The starting design was a 72-residue helical minibinder modelled against the endoribonuclease YbeY from Alphaproteobacteria. Nothing was assayed; every structure and every effect on binding is a model's prediction.

Target: MIEIEVEDDAWSGALPEVEAVVSRAASAALGTIKGDIVILLTDDETVRDINARFRDRDRPTNVLSFPAAESAFPHLGDLTLAYGVCAREAVEQGKTLSDHLSHLTVHGVLHLLGRDHEDDAEAEEMEAEERSILASLGVADPYTTDDLPPGDA

Starting design: QIIRPTAESVLELIKDFSGKKKLIKLFLRGVNEGKPEEAIKYLKKKANKKENSRNYRLLYIIVRIYFRQNRR

Predicted complex (target, then binder):
């Protein structure tokens, strides 16, 4: 089960279908895996406060993943997403908020399932998995390595 | 970015943001006795009040995450 809590009206204002977008992305990343996820769509200040308190880092971030211990099954974990960071990133990267949010949701769920990107091999494998899942949702490759521009290098 | 809150880190957050002995006791009951509902109800009520609602909102988020990660 995917539970979505919207704590910042900016999410619904920018993307009225935000809960459906996130639910579809999280479900696609889960595939056939059974389990429960809680996803909090919140503001930048909330995510920054959590990040500062728990990660010894005073920088903004778009998504935080809270993987649950195996003993908490069927709860797989929690995600929190920061509206302002996500919205700015979408603009800067030339993406719709819907596509960017789908990518960040998939990324966060893969972390809850135990994926990581601490080295180059892990990062490449996780990105390939993300691209495959996002393709099933009709979302363009967020890493753009296969978008070779005509006559540009 | 991955976060795994501990009972100790959450308790420190409670002390810093609220300091209320009742909340500290309710949180520890959740940890030690597996009965988190009273702490969660307390935080929900406080987060809905205008005064200090942001601090209690943060605590409400984190305490719920902690207990979901450690339920059963």

The binder's N-terminal loop ran along the target's strand at S65, pairing backbone to backbone and laying I3 and P5 against target F54 and F66. Helix 1 rested on target R53 and F54. Helix 4 crossed target L40, I50 and F66 with aliphatic side chains, while its arginines reached target E5, E7, E45 and D78.

Design 1 carried Q1S/L13M/R71P. Q1 had touched target R55, L64 and S65, L13 had lain on target R53 and F54, and R71 had formed a salt bridge with target D36. These changes probably made no difference to binding and were not kept. S1 gave up target L64, M13 retained leucine's partners, and P71 settled against target A72.

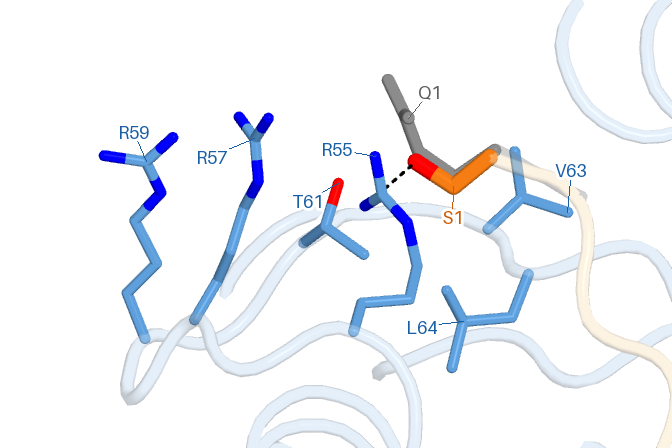
Q1S near target R55, V63 and L64, with the old side chain gray, the new one orange and target residues blue. Only one of the repeated predictions is pictured each time, with dashes for its possible hydrogen bonds; only those that persist from model to model count as bonds in the text.

Design 2 carried Q1S/P5L/R54H. Q1 had hydrogen-bonded to target R55, P5 had touched target F54 and F66, and R54 had paired with target E45. With these changes, predicted binding improved, and this became the working design. S1 added backbone bonds to target D152 and A153, L5 met the same phenylalanines, and H54 had no stable partner. Leucine may cover the rings better than proline, but no change was isolated.

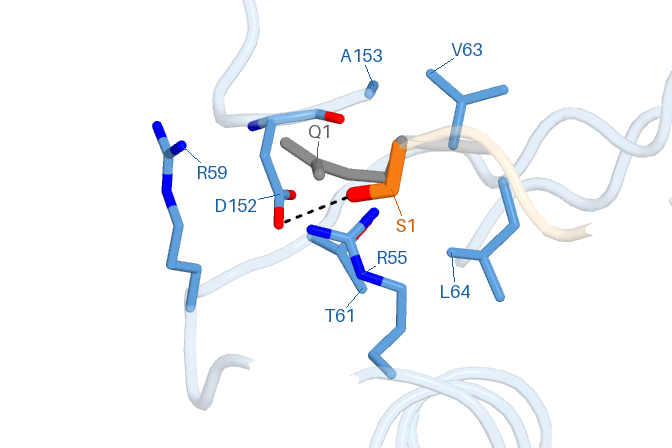
Q1S beside target R55, D152 and A153.

Design 3 carried R64H/Q69W/R72Q. R64 had formed a salt bridge with target E5, Q69 had contacted target P67, A68 and A69, and R72 had no regular partner. In short, binding was likely far worse, and the changes were dropped. H64 lost target E5, and W69 lost the backbone bond to target A69. Tryptophan may be too bulky beside this loop.

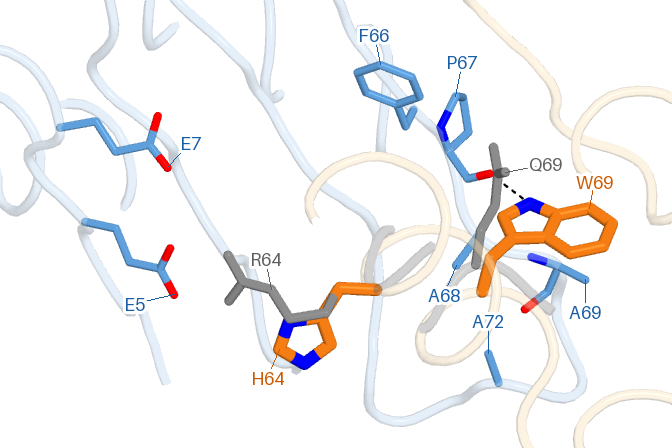
Q69W and R64H with target E5, P67, A68 and A69.

Design 4 carried R57T/I62W. R57 had bonded to target E7, D43 and T46, and I62 had sat on target I50 and F54. As a result of these changes, computed affinity fell sharply, and both were discarded. The binder shifted, leaving T57 unpartnered and W62 on target V38. The large ring may not have fitted isoleucine's place, though the lost salt bridges could also have mattered.

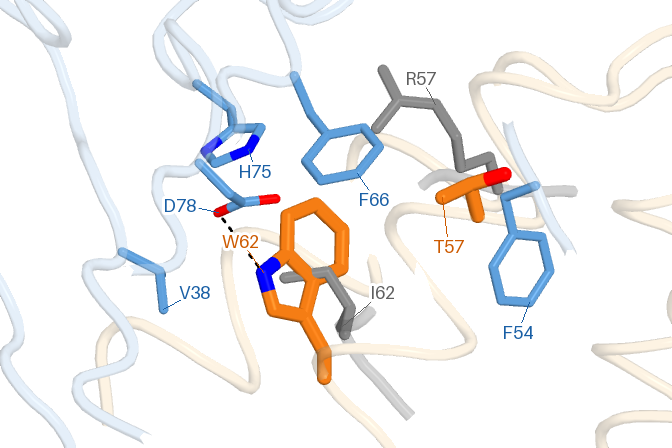
I62W and R57T, with the old binder laid onto the new pose, near target V38, F54 and F66.

Design 5 carried L5I/R57Y. L5 had covered target F54 and F66, and R57 had bridged target E7 and D43. The pair probably left binding unchanged and was not adopted. I5 touched both rings, and Y57 hydrogen-bonded to target E7, suggesting that a long, neutral donor could replace the charge.

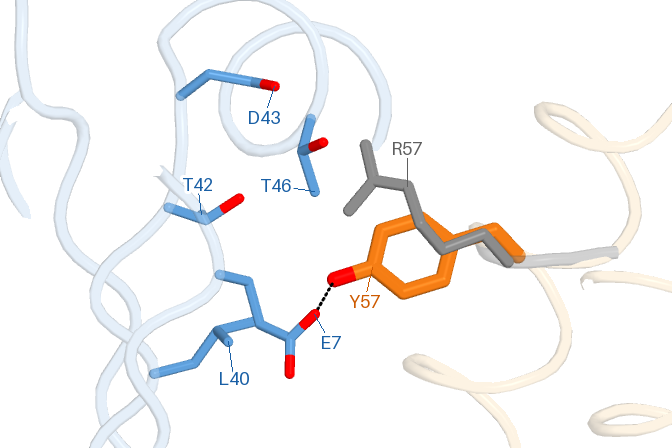
R57Y near target E7, D43 and T46.

Design 6 carried R4Y/I65Q/R68E. R4 had touched target P67, I65 had packed against target F66 and D78, and R68 had lain across target V38 and H75 while pairing with D78. When these entered the working design, predicted binding declined steeply, so they were removed. Y4 still met target P67, but Q65 lost target F66 and E68 kept only target H75. Removing a hydrophobic contact and placing an acid near an aspartate could both have hurt.

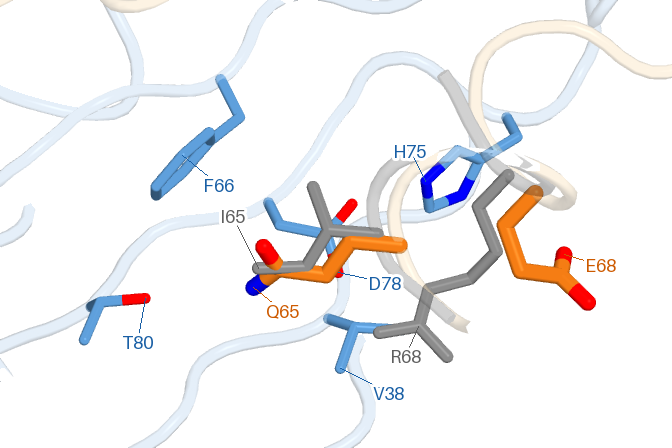
R68E and I65Q with target V38, F66, H75 and D78.

Design 7 carried L13M/Q69N. L13 had rested on target R53 and F54, and Q69 had hydrogen-bonded to the backbone of target P67 and A69. The outcome was likely better binding, and this became the working design. M13 kept the same neighbours. N69 bonded to target H75 and the backbone of F66 and A69, while binder I62 gained target F66. The shorter amide may suit this loop, although methionine's share could not be separated.

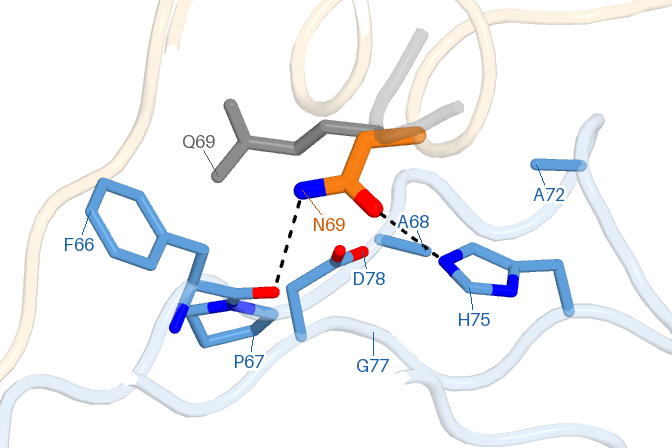
Q69N among target F66, P67, A68 and H75.

Design 8 carried I3F/D16N/I65V. I3 had nestled among target F54, R55, L64 and F66, D16 had paired with target R53, and I65 had touched target F66 and D78. Computed affinity decreased, and the set was dropped. F3 added target N51 and V65 kept its partners, but N16 only grazed target R53. The missing salt bridge was one plausible cause, and altered packing another.

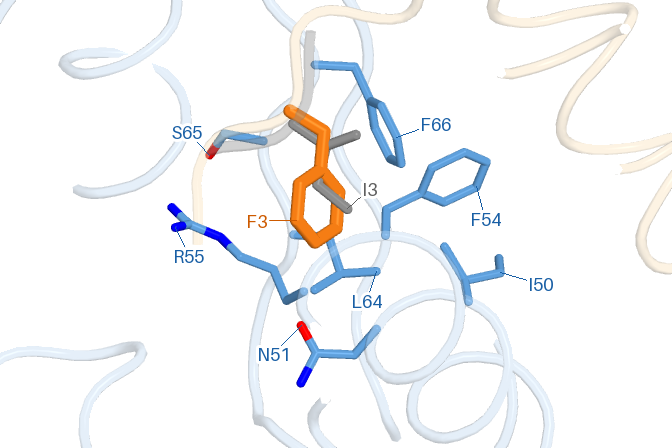
I3F among target N51, F54, R55, L64 and F66.

Design 9 carried I65L/R68A. I65 had packed against target F66 and D78, and R68 had reached target V38, H75 and D78. These changes probably impaired binding and were not kept. L65 preserved isoleucine's contacts, whereas A68 touched only target H75. As in design 6, the loss coincided with a broken salt bridge to target D78.

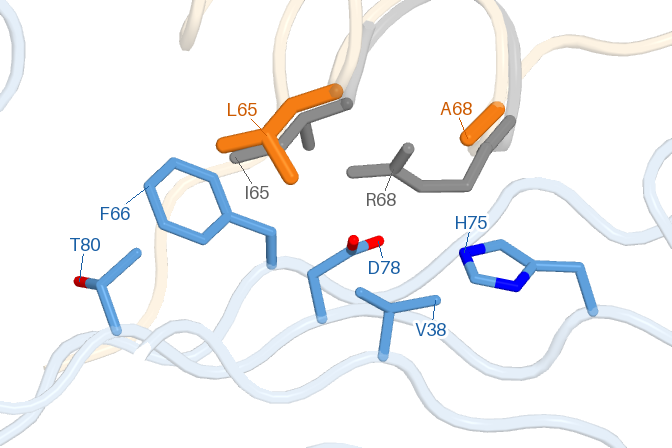
R68A and I65L with target V38, F66, H75 and D78.

Design 10 carried R57G/L58S/N69Y. R57 had bonded to target E7, D43 and T46, L58 had covered target T46, D49 and I50, and N69 had bonded to target F66, A69 and H75. With these introduced, predicted binding declined heavily, and the working design stood. G57 touched nothing consistently, S58 hydrogen-bonded to target D49, and Y69 traded asparagine's bonds for one to the backbone of target P67. Lost contacts, reduced hydrophobic cover and glycine's weakening of the helix may all have contributed.

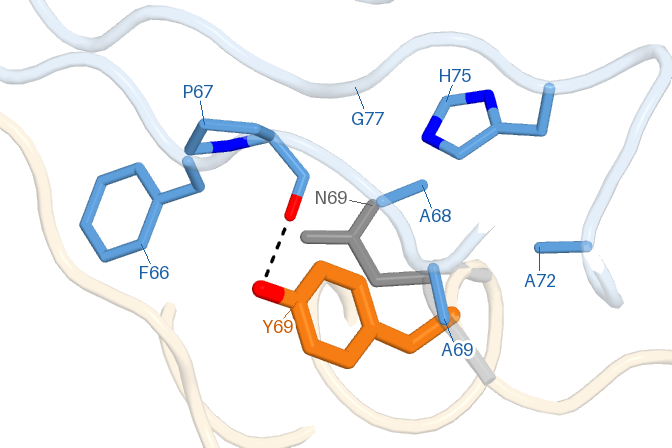
N69Y near target F66, P67, A68 and H75.

Design 11 carried R64Y/R71Y. R64 had paired with target E5, and R71 had touched target S71 and A72. The short version was likely no change in binding, and neither was retained. Y64 had no lasting contact, and Y71 only brushed its neighbours. The bridge to target E5 therefore seemed dispensable, pointing suspicion in design 3 toward W69.

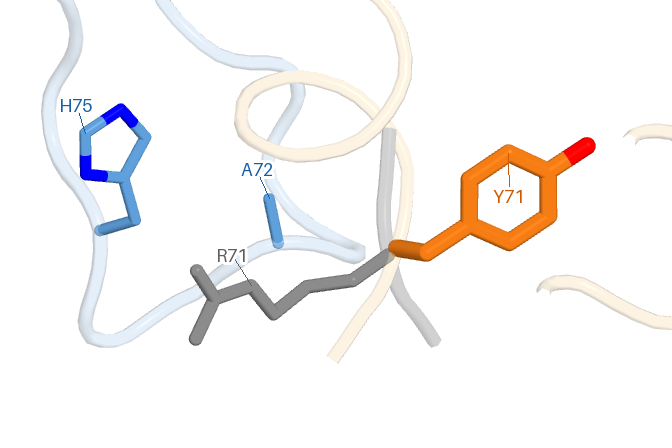
R71Y beside target A72 and H75.

Design 12 carried L5S/H54S. L5 had lain on target F54 and F66, and H54 now touched target E45 and hydrogen-bonded to D49. As a result of the pair, modelled affinity decreased, and it was discarded. S5 lost target F66, and S54 lost both partners. Serine was perhaps too small and polar to cover the rings, though either change could have been responsible.

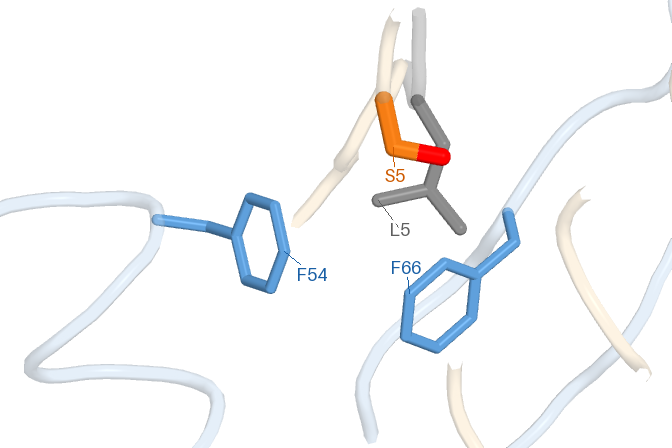
L5S with target F54 and F66.

Design 13 carried F17E/R71I. F17 had only skimmed target R53, and R71 had contacted target S71 and A72. These changes probably impaired binding severely and were dropped. Neither new residue held a contact, and the distant binder S1 lost its backbone pairing with target S65. The local contacts did not explain so large a loss; F17 may support the binder's own fold.

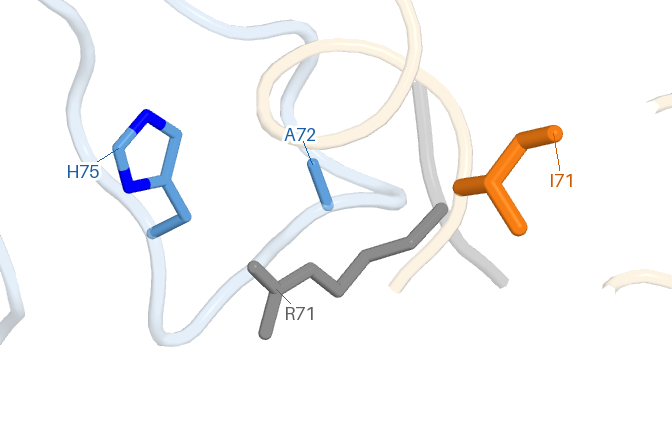
R71I near target A72 and H75.

Design 14 carried H54A/R68K. H54 had met target E45 and D49, and R68 had spanned target V38, H75 and D78. On their introduction, predicted binding declined, so neither was kept. A54 lost its contacts. K68 still lay on target V38 and H75 but missed D78, suggesting that arginine's reach mattered beyond its charge, although the two changes were not separated.

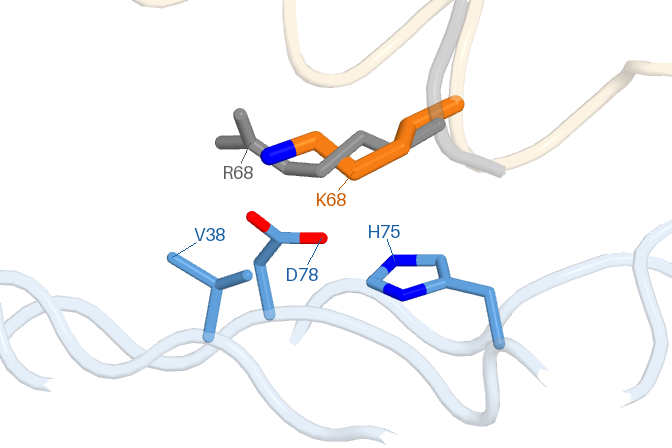
R68K with target V38, H75 and D78.

Design 15 carried E12K/Y66F/R71P. E12 had made a backbone hydrogen bond with target R53, Y66 had no stable target contact, and R71 had touched target S71 and A72. In brief, binding was likely unchanged, and the working design stayed. K12 put a like charge near target R53 at no evident net cost, binder F66 remained unpartnered, and P71 rested on arginine's former neighbours.

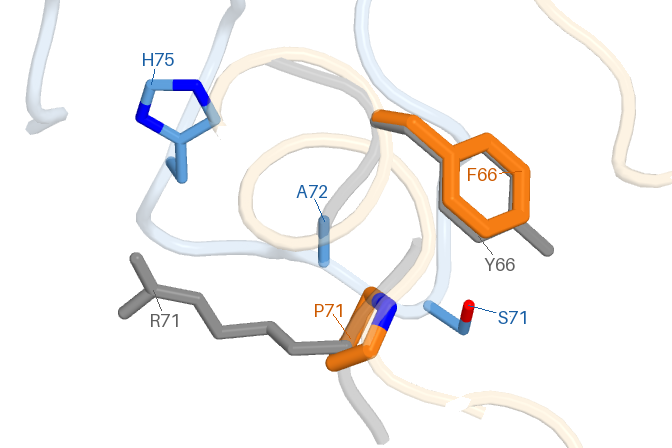
R71P and Y66F near target S71, A72 and H75.

Design 16 carried S1Q/H54R, restoring two starting residues. S1 had touched target R55 and bonded to the backbone of V63, S65 and G151, and H54 had met target E45 and D49. Computed affinity held, and the changes were not adopted. Q1 kept the strand pairing, and R54 formed a salt bridge with target D49. This hinted that the gain in design 2 owed more to P5L, though the background now differed.

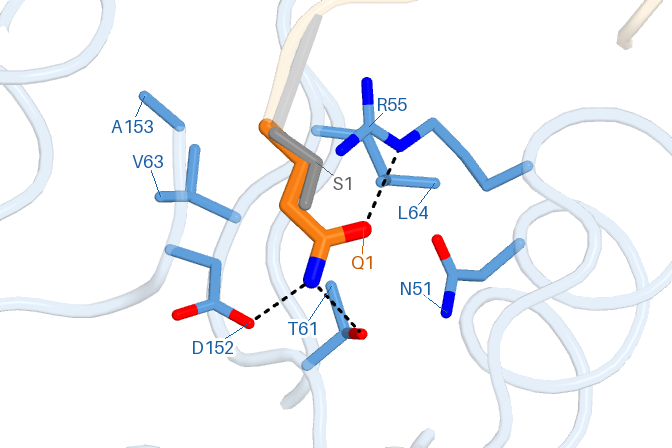
S1Q near target R55, V63 and L64.

The best overall was design 7, carrying Q1S/P5L/L13M/R54H/Q69N relative to the start. It was predicted to bind better than the starting design, with a confidently modelled interface.

Final design: SIIRLTAESVLEMIKDFSGKKKLIKLFLRGVNEGKPEEAIKYLKKKANKKENSHNYRLLYIIVRIYFRNNRR

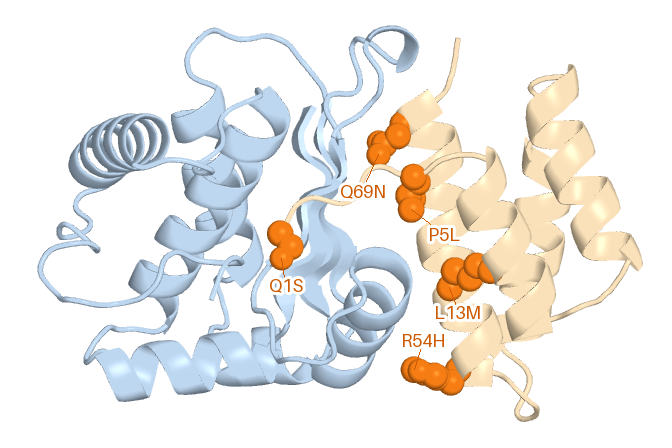
The final complex, with the target pale blue, the binder pale orange and side chains that differ from the start as orange spheres.

The predictions favored aliphatic cover over target I50, F54 and F66, supplied by binder I3, L5 or I5, M13, L58, I62 and I65, with the N-terminal backbone paired to target S65. Around that core they favored R68 reaching target D78, D16 facing target R53, and the small amide N69 beside target H75. Binder position 57 suited arginine or tyrosine directed at target E7, and position 54 suited histidine or arginine near target E45 and D49. Binder positions 1, 12, 64 and 71 accepted some variation.

Since changes always came in groups, the cautions remained inferences. The predictions disfavored designs with large aromatics at binder positions 3, 62 or 69, polar residues at 5, 58 or 65, very short side chains at 54 or 57, an acid at 17, or any tested replacement of D16 or R68.